Minibinder variants against a SnoaL-like protein

The target is the SnoaL-like protein from Microbacterium agarici.

Target sequence: MEINLPSDCGNAPRTIIVGEFVAKWAQGESDAVAEWLADEARWSIVGEGTHLGPRGSREAIPRITAERLDVLSIVAHGRFASCDGYLEAGTTRIAFSHVFRFAGASKSAKVAELRTYLVQTS

Starting binder sequence: QDDYFEVEIYKEGDYAVAKNLDTGEILARASASSEEYLLLAVQQLVALILFKMEDEGKKSFKLNISKEIGKRTAKTIKKEFGKEESKFEIVN

Backbone model:
């Protein structure tokens, strides 16, 4: 998989964590994704459902086997962060966003709530 | 209600931007370089604002979607988020 992160996302710990999360998510690495989820995490895939706890990551990884991930922006403010971009496989493009609420402000805090939007654009 | 924040979502270059109108703080940005990404960007910003308001104990906020975002996007946001609990009022 080709992985492109935004050139101006900086080196803040929260931004690095989001970049790693979205890359592992795009690769279908459900166990790696689960490591960032709090025990009581809620992961809502808008229009599909809500998944609870770290094991919910198995239901939240992409349904396509992407060849390319482009992350266009990563934004972090305190316990909150978001990212957006797209996945590509052949002629299929899925635009996505993830909106994160972390359990605390520390760099070691896990994700307490996550909302994901997926839109097929081609 | 006294617990409302007023937020504007507007376009600035290739980004959608959320600004707290009560404080002047820029809350977040999301990439909006095309029409397909504009809707996604606005959805992302609204979801982020909802998380922040819930974390701060706020029940709702007023959302001003500026005209350069477009009426179609604003209408879609009203349909998507207006069906949930009344957590915010969308104004133009």
């Amino acid at each position: 998989m080709e992985i492109n992160l935004p050139s101006d996302c900086g080196n803040a710990p929260r931004t690095i964590i989001v970049g790693e999360f979205v890359a592992k998510w795009a690769q279908g690495e459900s166990d790696a994704v689960a490591e960032w989820l709090a025990d009581e995490a809620r992961w809502s895939i808008v229009g599909e459902g809500t998944h609870l706890g770290p094991r919910g990551s198995r239901e939240a990884i992409p349904r396509i086997t992407a060849e390319r991930l482009d992350v266009l922006s990563i934004v972090a403010h305190g316990r909150f962060a978001s990212c957006d971009g797209y996945l590509e496989a052949g002629t299929t493009r899925i635009a996505f966003s993830h909106v994160f609420r972390f359990a605390g402000a520390s760099k070691s805090a896990k994700v307490a709530e996550l909302r994901t939007y997926l839109v097929q654009t081609s | 209600q006294d617990d409302y924040f007023e937020v504007e979502i507007y376009k600035e270059g290739d980004y959608a931007v959320a600004k707290n109108l009560d404080t002047g703080e820029i809350l977040a940005r999301a990439s909006a370089s095309s029409e397909e990404y504009l809707l996604l960007a606005v959805q992302q910003l609204v979801a982020l604002i909802l998380f922040k308001m819930e974390d701060e104990g706020k029940k709702s906020f007023k959302l001003n979607i500026s005209k350069e975002i477009g009426k179609r996007t604003a209408k879609t946001i009203k349909k998507e988020f207006g069906k949930e609990e009344s957590k915010f009022e969308i104004v133009n």

Every structure and outcome here is computed, not measured, with each effect drawn from a comparison of predicted interfaces.

1. When introduced into the starting binder, which is the initial baseline, E36P has no clear effect on predicted binding. Binder Glu36, in helix 1, rests against target Thr121, and proline keeps that contact. The acidic group therefore seems to contribute little here. The baseline keeps Glu36.

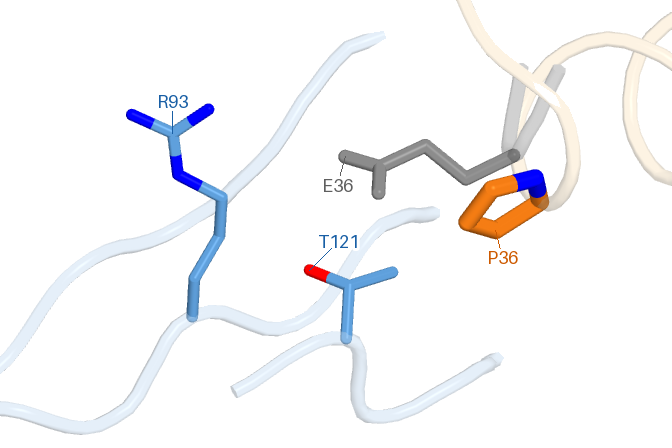
E36P beside target Arg93 and Thr121, with the old side chain in gray, the new one in orange and the target's residues in blue. Throughout, dashed lines are the polar contacts of just the one model drawn; only those that persist from model to model count as bonds in the text.

2. With the F81N variant, binding is expected to decrease relative to the baseline. Binder Phe81, in helix 2, only grazes target Arg115 and Tyr117, yet the asparagine variant cannot be placed reliably on the target. Such light contacts do not explain the loss, although the ring may support the binder's own fold in a way that a small polar amide cannot. Phe81 stays.

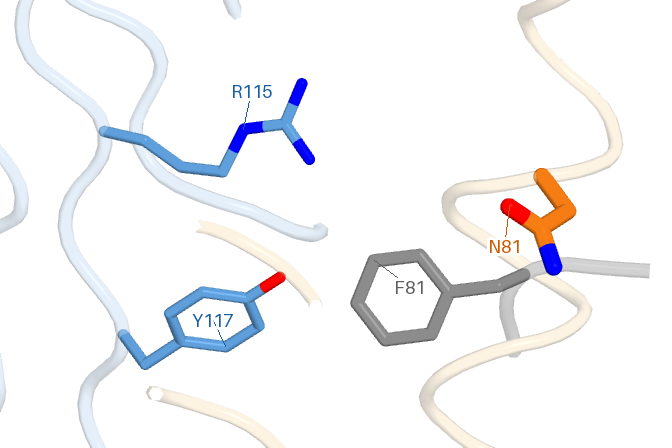
F81N laid onto the baseline's pose, near target Arg115 and Tyr117.

3. The replacement pair K52R/D55Q is predicted to underperform the baseline by a wide margin. In binder helix 1, Lys52 lies against target Phe80, while Asp55 touches the same ring and forms a salt bridge with target Arg79. The variant has no dependable docked arrangement. Neutral glutamine cannot keep the salt bridge, which is a plausible cost, but the bulkier arginine tip may also fit poorly, and the two effects cannot be separated. Neither replacement is kept.

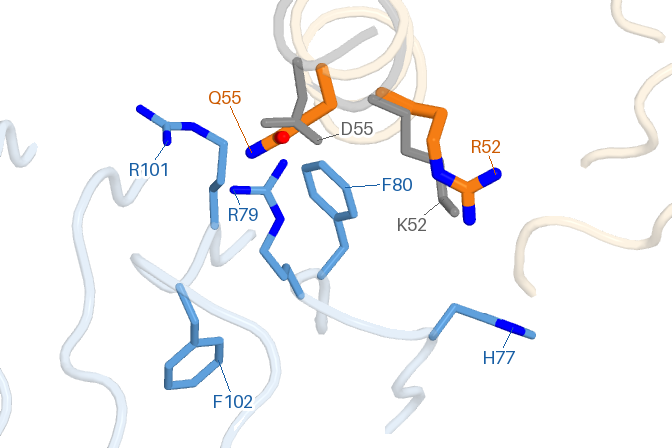
K52R/D55Q laid onto the baseline's pose, with target His77, Arg79, Phe80 and Arg101.

4. Introducing Y15H leaves predicted binding about the same. Binder position 15 sits in strand 2, where neither tyrosine nor histidine makes a lasting contact with the target. An exchange of rings probably matters little for that reason, and Tyr15 remains.

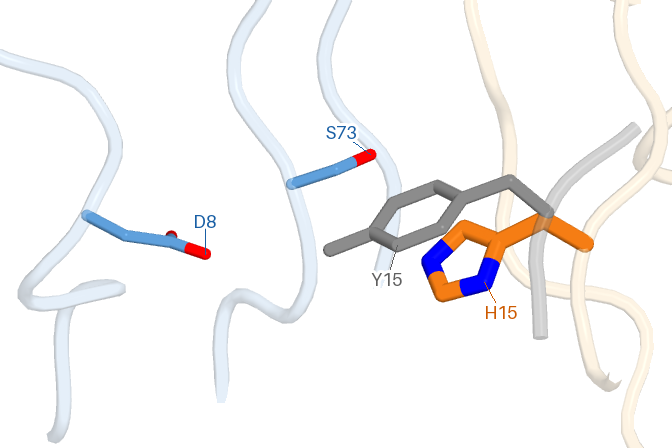
Y15H, shown with target Asp8 and Ser73.

5. For the Q43L variant, binding is expected to fall below the baseline. Binder Gln43, in helix 1, leans on target Tyr117. Leucine might seem a reasonable partner for an aromatic ring, but the variant's position on the target becomes uncertain. One reading is that this site is partly exposed and suits a polar amide better than a branched hydrocarbon. Gln43 is retained.

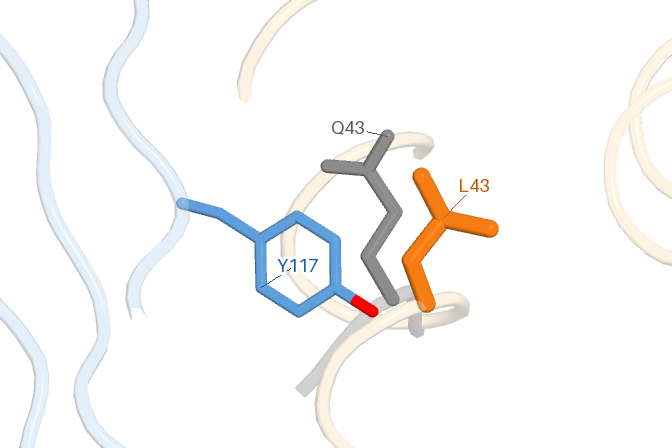
Q43L next to target Tyr117.

6. The A30T/F81M variant ranks below the baseline in predicted binding. Binder Ala30, in strand 3, only brushes target Ser73 and Asp84, and binder Phe81 is just as lightly engaged with target Arg115 and Tyr117. No reliable complex emerges to show the new contacts. Both variants lacking Phe81 fare worse, which fits a structural role for its ring, though the threonine could also be responsible here. The baseline is unchanged.

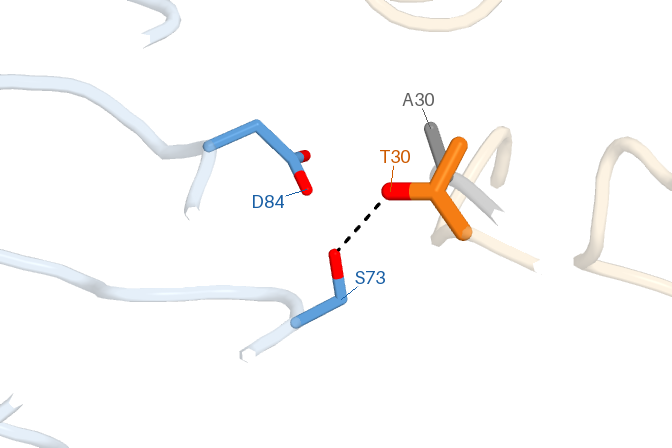
The A30T replacement, with target Ser73 and Asp84.

7. When introduced together, A47Q/D55E impair predicted binding. In binder helix 1, Ala47 sits against target Val99, and Asp55 pairs with target Arg79 while touching target Phe80. Both replacements lengthen a side chain that faces the target, with no change in charge. The variant settles into no trustworthy pose, so the contacts cannot show whether one replacement or the combination is at fault. The pair is set aside.

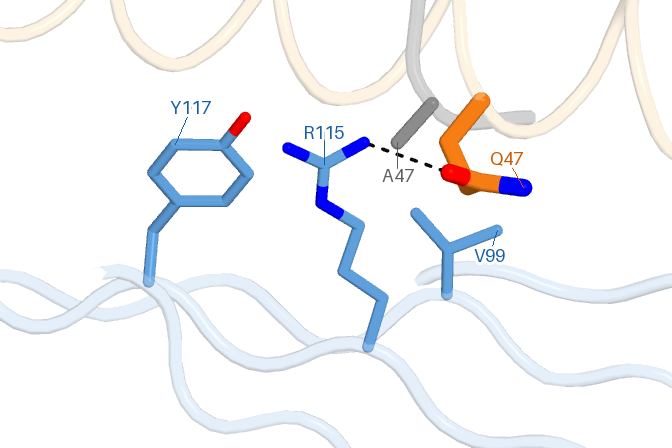
The A47Q replacement, with target Val99, Arg115 and Tyr117.

8. With A30I, binding is expected to stay level with the baseline. Where alanine in binder strand 3 skims target Ser73 and Asp84, isoleucine also reaches target Val75 and Ser82, but all these contacts remain faint. Elsewhere, binder Leu48 gains a contact with target Ser82. There appears to be room for a larger side chain at position 30, with little reward for this one. Ala30 stays.

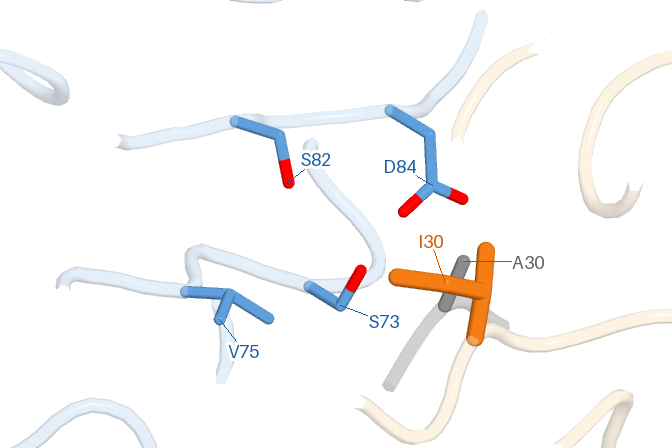
A30I among target Ser73, Val75, Ser82 and Asp84.

9. The replacement pair A30Y/Q44I is computed to underperform the baseline. Binder Gln44, in helix 1, hydrogen-bonds to target Ser82 and fits against target Ser97 and Val99, whereas binder Ala30 is only marginally involved. The variant cannot be docked with confidence. Isoleucine has no polar group to offer the serines, which may explain the decline, but a large tyrosine at position 30 could also crowd the interface. Neither is adopted.

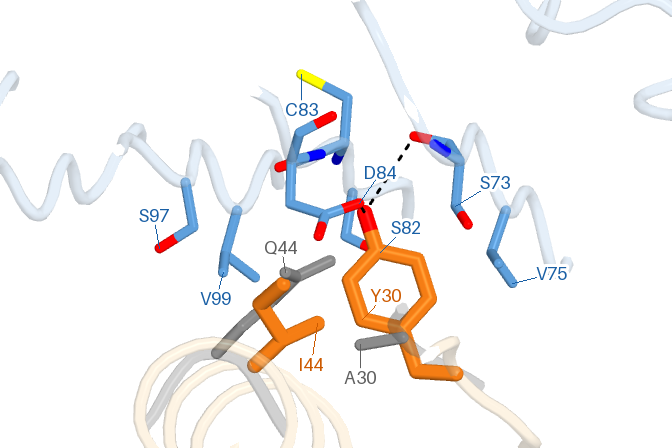
A30Y/Q44I, with target Ser73, Val75, Ser82, Asp84, Ser97 and Val99.

10. Placed in this binder, L40I/Q43S weakens predicted binding. Binder Leu40, in helix 1, covers target Ala95, Phe96, Ser97 and Tyr117, and binder Gln43 meets the same tyrosine one turn later. The variant's placement is too uncertain to assign contacts. Isoleucine branches closer to the backbone and serine has less reach than glutamine, so either could loosen this patch, and both are less favorable in a helix. Leu40 and Gln43 remain.

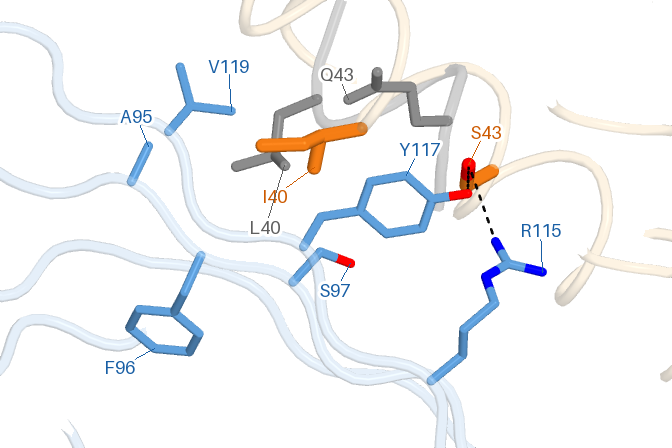
L40I/Q43S, with target Ala95, Phe96, Ser97, Tyr117 and Val119.

11. With the F51W variant, binding is expected to increase relative to the baseline. Binder Phe51, in helix 1, lies across target Phe80, Val99, Phe100, Arg101 and Glu113. Tryptophan keeps these partners and extends to target Leu114 and Arg115, so its broader ring probably covers this mixed surface of nonpolar and long charged side chains more fully. Along the helix, binder Tyr37 now touches target Thr121, binder Gln44 hydrogen-bonds to target Asp84, and binder Leu48 meets target Ala81. This variant becomes the baseline.

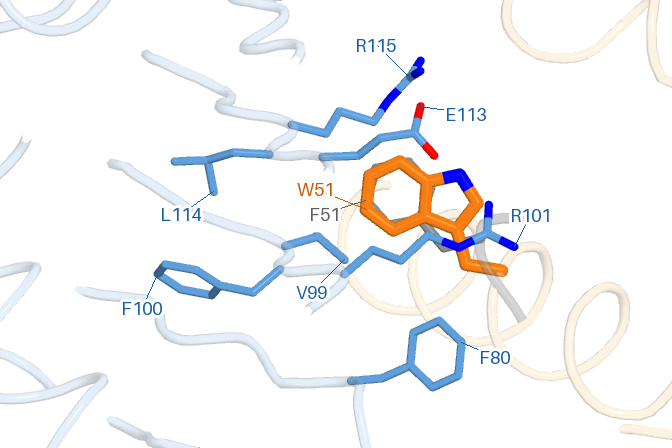
F51W among target Phe80, Val99, Phe100, Arg101, Glu113, Leu114 and Arg115.

12. The replacement pair A41I/A47Q is predicted to outperform the baseline. In binder helix 1, Ala41 has no steady partner, whereas Ile41 reaches target Asp84. Binder Gln47 keeps alanine's contact with target Val99 and adds target Arg115. Binder Ser31 trades its hydrogen bonds to target Asp84 for a backbone hydrogen bond to target Ser73, binder Tyr37 now touches and hydrogen-bonds to that aspartate, and binder Glu36 leaves target Thr121. The longer side chains may fill gaps between the helix and the target's sheet. A47Q was also in the poorer variant 7, so its effect may depend on its neighbors, and neither replacement earns the credit alone. Both are carried forward.

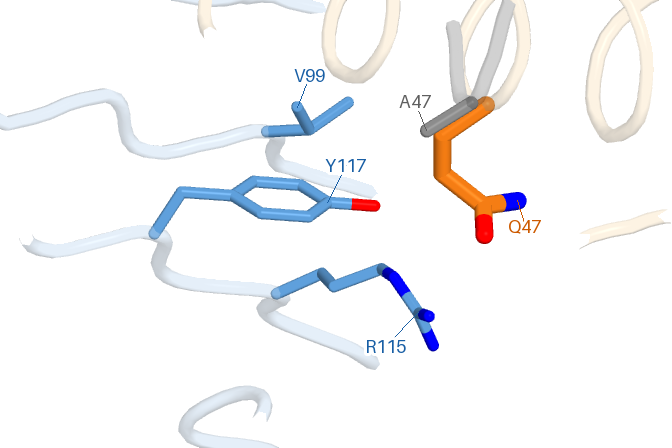
The A47Q replacement beside target Val99, Arg115 and Tyr117.

13. When introduced into this baseline, S33E/K52I improves predicted binding. In a binder loop, Ser33 hardly reaches target Tyr86, while Glu33 hydrogen-bonds to it and lies against both it and target Leu72. In helix 1, binder Lys52 by now only grazes target His77 and Phe80, and Ile52 sits firmly on both rings. Binder Tyr15 and Gln44 gain hydrogen bonds to target Asp8 and Asp84, respectively, and binder Leu48 picks up target Ala81, while binder Asp55 loses a salt bridge to target Arg101. A longer hydrogen-bond acceptor and a nonpolar partner for the rings are both plausible contributors. The pair joins the baseline.

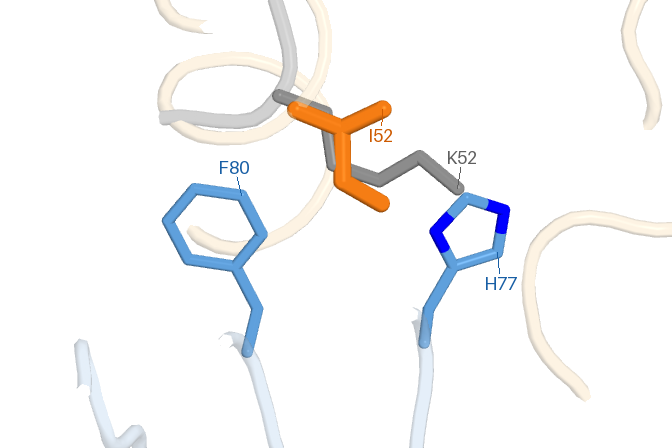
The K52I replacement, with target His77 and Phe80.

14. For the Y37K variant, binding is expected to rise above the baseline. Binder Tyr37, in helix 1, contacts target Leu72, Asp84, Gly85, Tyr86 and Ala95, with hydrogen bonds to the aspartate and the glycine backbone. Lysine keeps only target Asp84, Gly85 and Tyr86, but forms a salt bridge with the aspartate. Binder Ser34 gains a hydrogen bond to target Tyr86 and binder Leu40 reaches target Val119, while the hydrogen bonds just acquired by binder Tyr15 and Gln44 disappear. Pairing the charge seems to be worth more here than the ring's wider coverage. Lys37 is carried forward.

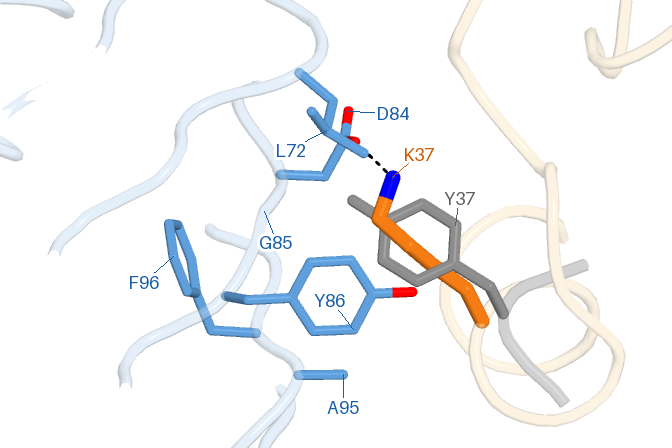
Y37K among target Leu72, Asp84, Gly85, Tyr86 and Ala95.

15. The D55E variant roughly matches the baseline in predicted binding. Either acid at this site in binder helix 1 forms a salt bridge with target Arg79 and rests on target Phe80, although binder Glu54 loses its salt bridge to target Arg101 in the variant. With the charge preserved, the extra length appears tolerable, at least in this background. Asp55 stays.

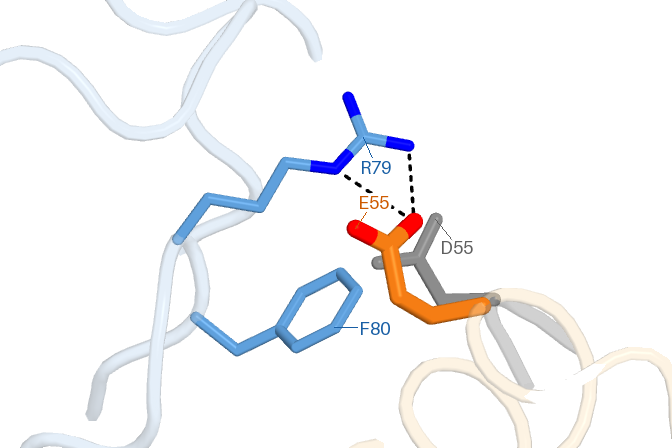
D55E next to target Arg79 and Phe80.

16. Introducing K83P has no appreciable effect on predicted binding. Binder position 83 lies in a loop, and neither residue holds a steady contact with the target. The loop presumably accepts proline's restricted backbone without disturbing the interface. The baseline keeps Lys83.

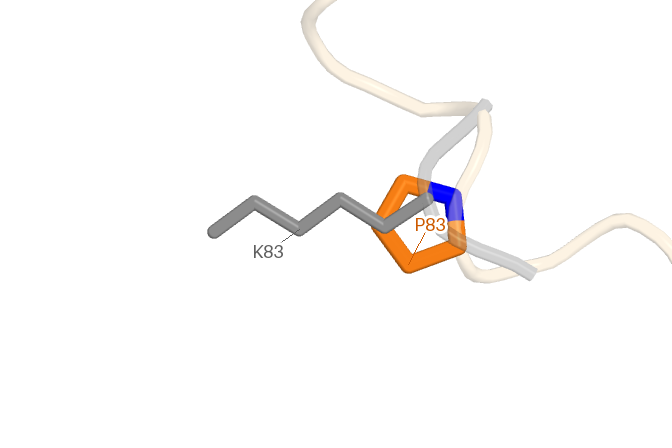
K83P, with no target residue close enough to be drawn.

The best design overall is variant 14, which carries S33E/Y37K/A41I/A47Q/F51W/K52I. Its predicted binding is far better than that of the starting binder, and its interface is modelled with confidence.

Final binder sequence: QDDYFEVEIYKEGDYAVAKNLDTGEILARASAESEEKLLLIVQQLVQLILWIMEDEGKKSFKLNISKEIGKRTAKTIKKEFGKEESKFEIVN

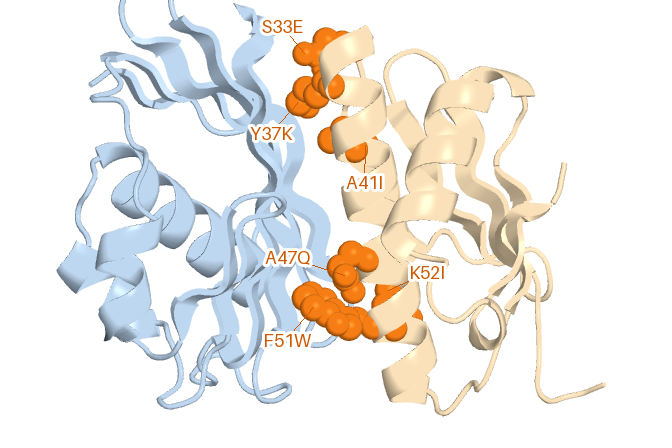
The whole final complex, with the target in pale blue, the binder in pale orange and the side chains that differ from the start as orange spheres.

Against this target, the predictions favor a helix laid along the sheet, with nonpolar side chains on its contact face. Binder Leu40 covers the target patch around Ala95 and Tyr117, and binder Leu48 and Trp51 share target Phe80 and Val99. A large aromatic ring at position 51 is supported by a single replacement. Binder Ile41 by target Asp84, Gln47 by target Val99 and Arg115, and Ile52 by target His77 and Phe80 extend this face, though each is supported only as part of a pair.

The predictions also favor matching the target's charges and hydroxyl groups. The clearest case is a lysine at binder position 37, opposite target Asp84. Acids at binder positions 54, 55 and 80 pair with target Arg101, Arg79 and Arg115, respectively, and either acid serves at 55 in the final background. Binder Gln43 lies on target Tyr117, Gln44 hydrogen-bonds to target Ser82, and the binder's loop residues Glu33 and Ser34 hydrogen-bond to target Tyr86. Further hydrogen bonds join binder Glu25 to target His77 and, through the backbone, binder Ser31 to target Ser73.

The predictions disfavor leucine in place of binder Gln43 and asparagine in place of binder Phe81, even though that ring scarcely meets the target. On the less certain evidence of paired replacements, they also argue against removing the binder's charge at 55, its amide at 44 or its leucine at 40. The single replacements tried at binder positions 15, 30, 36 and 83, where contact is limited or absent, bring no predicted gain.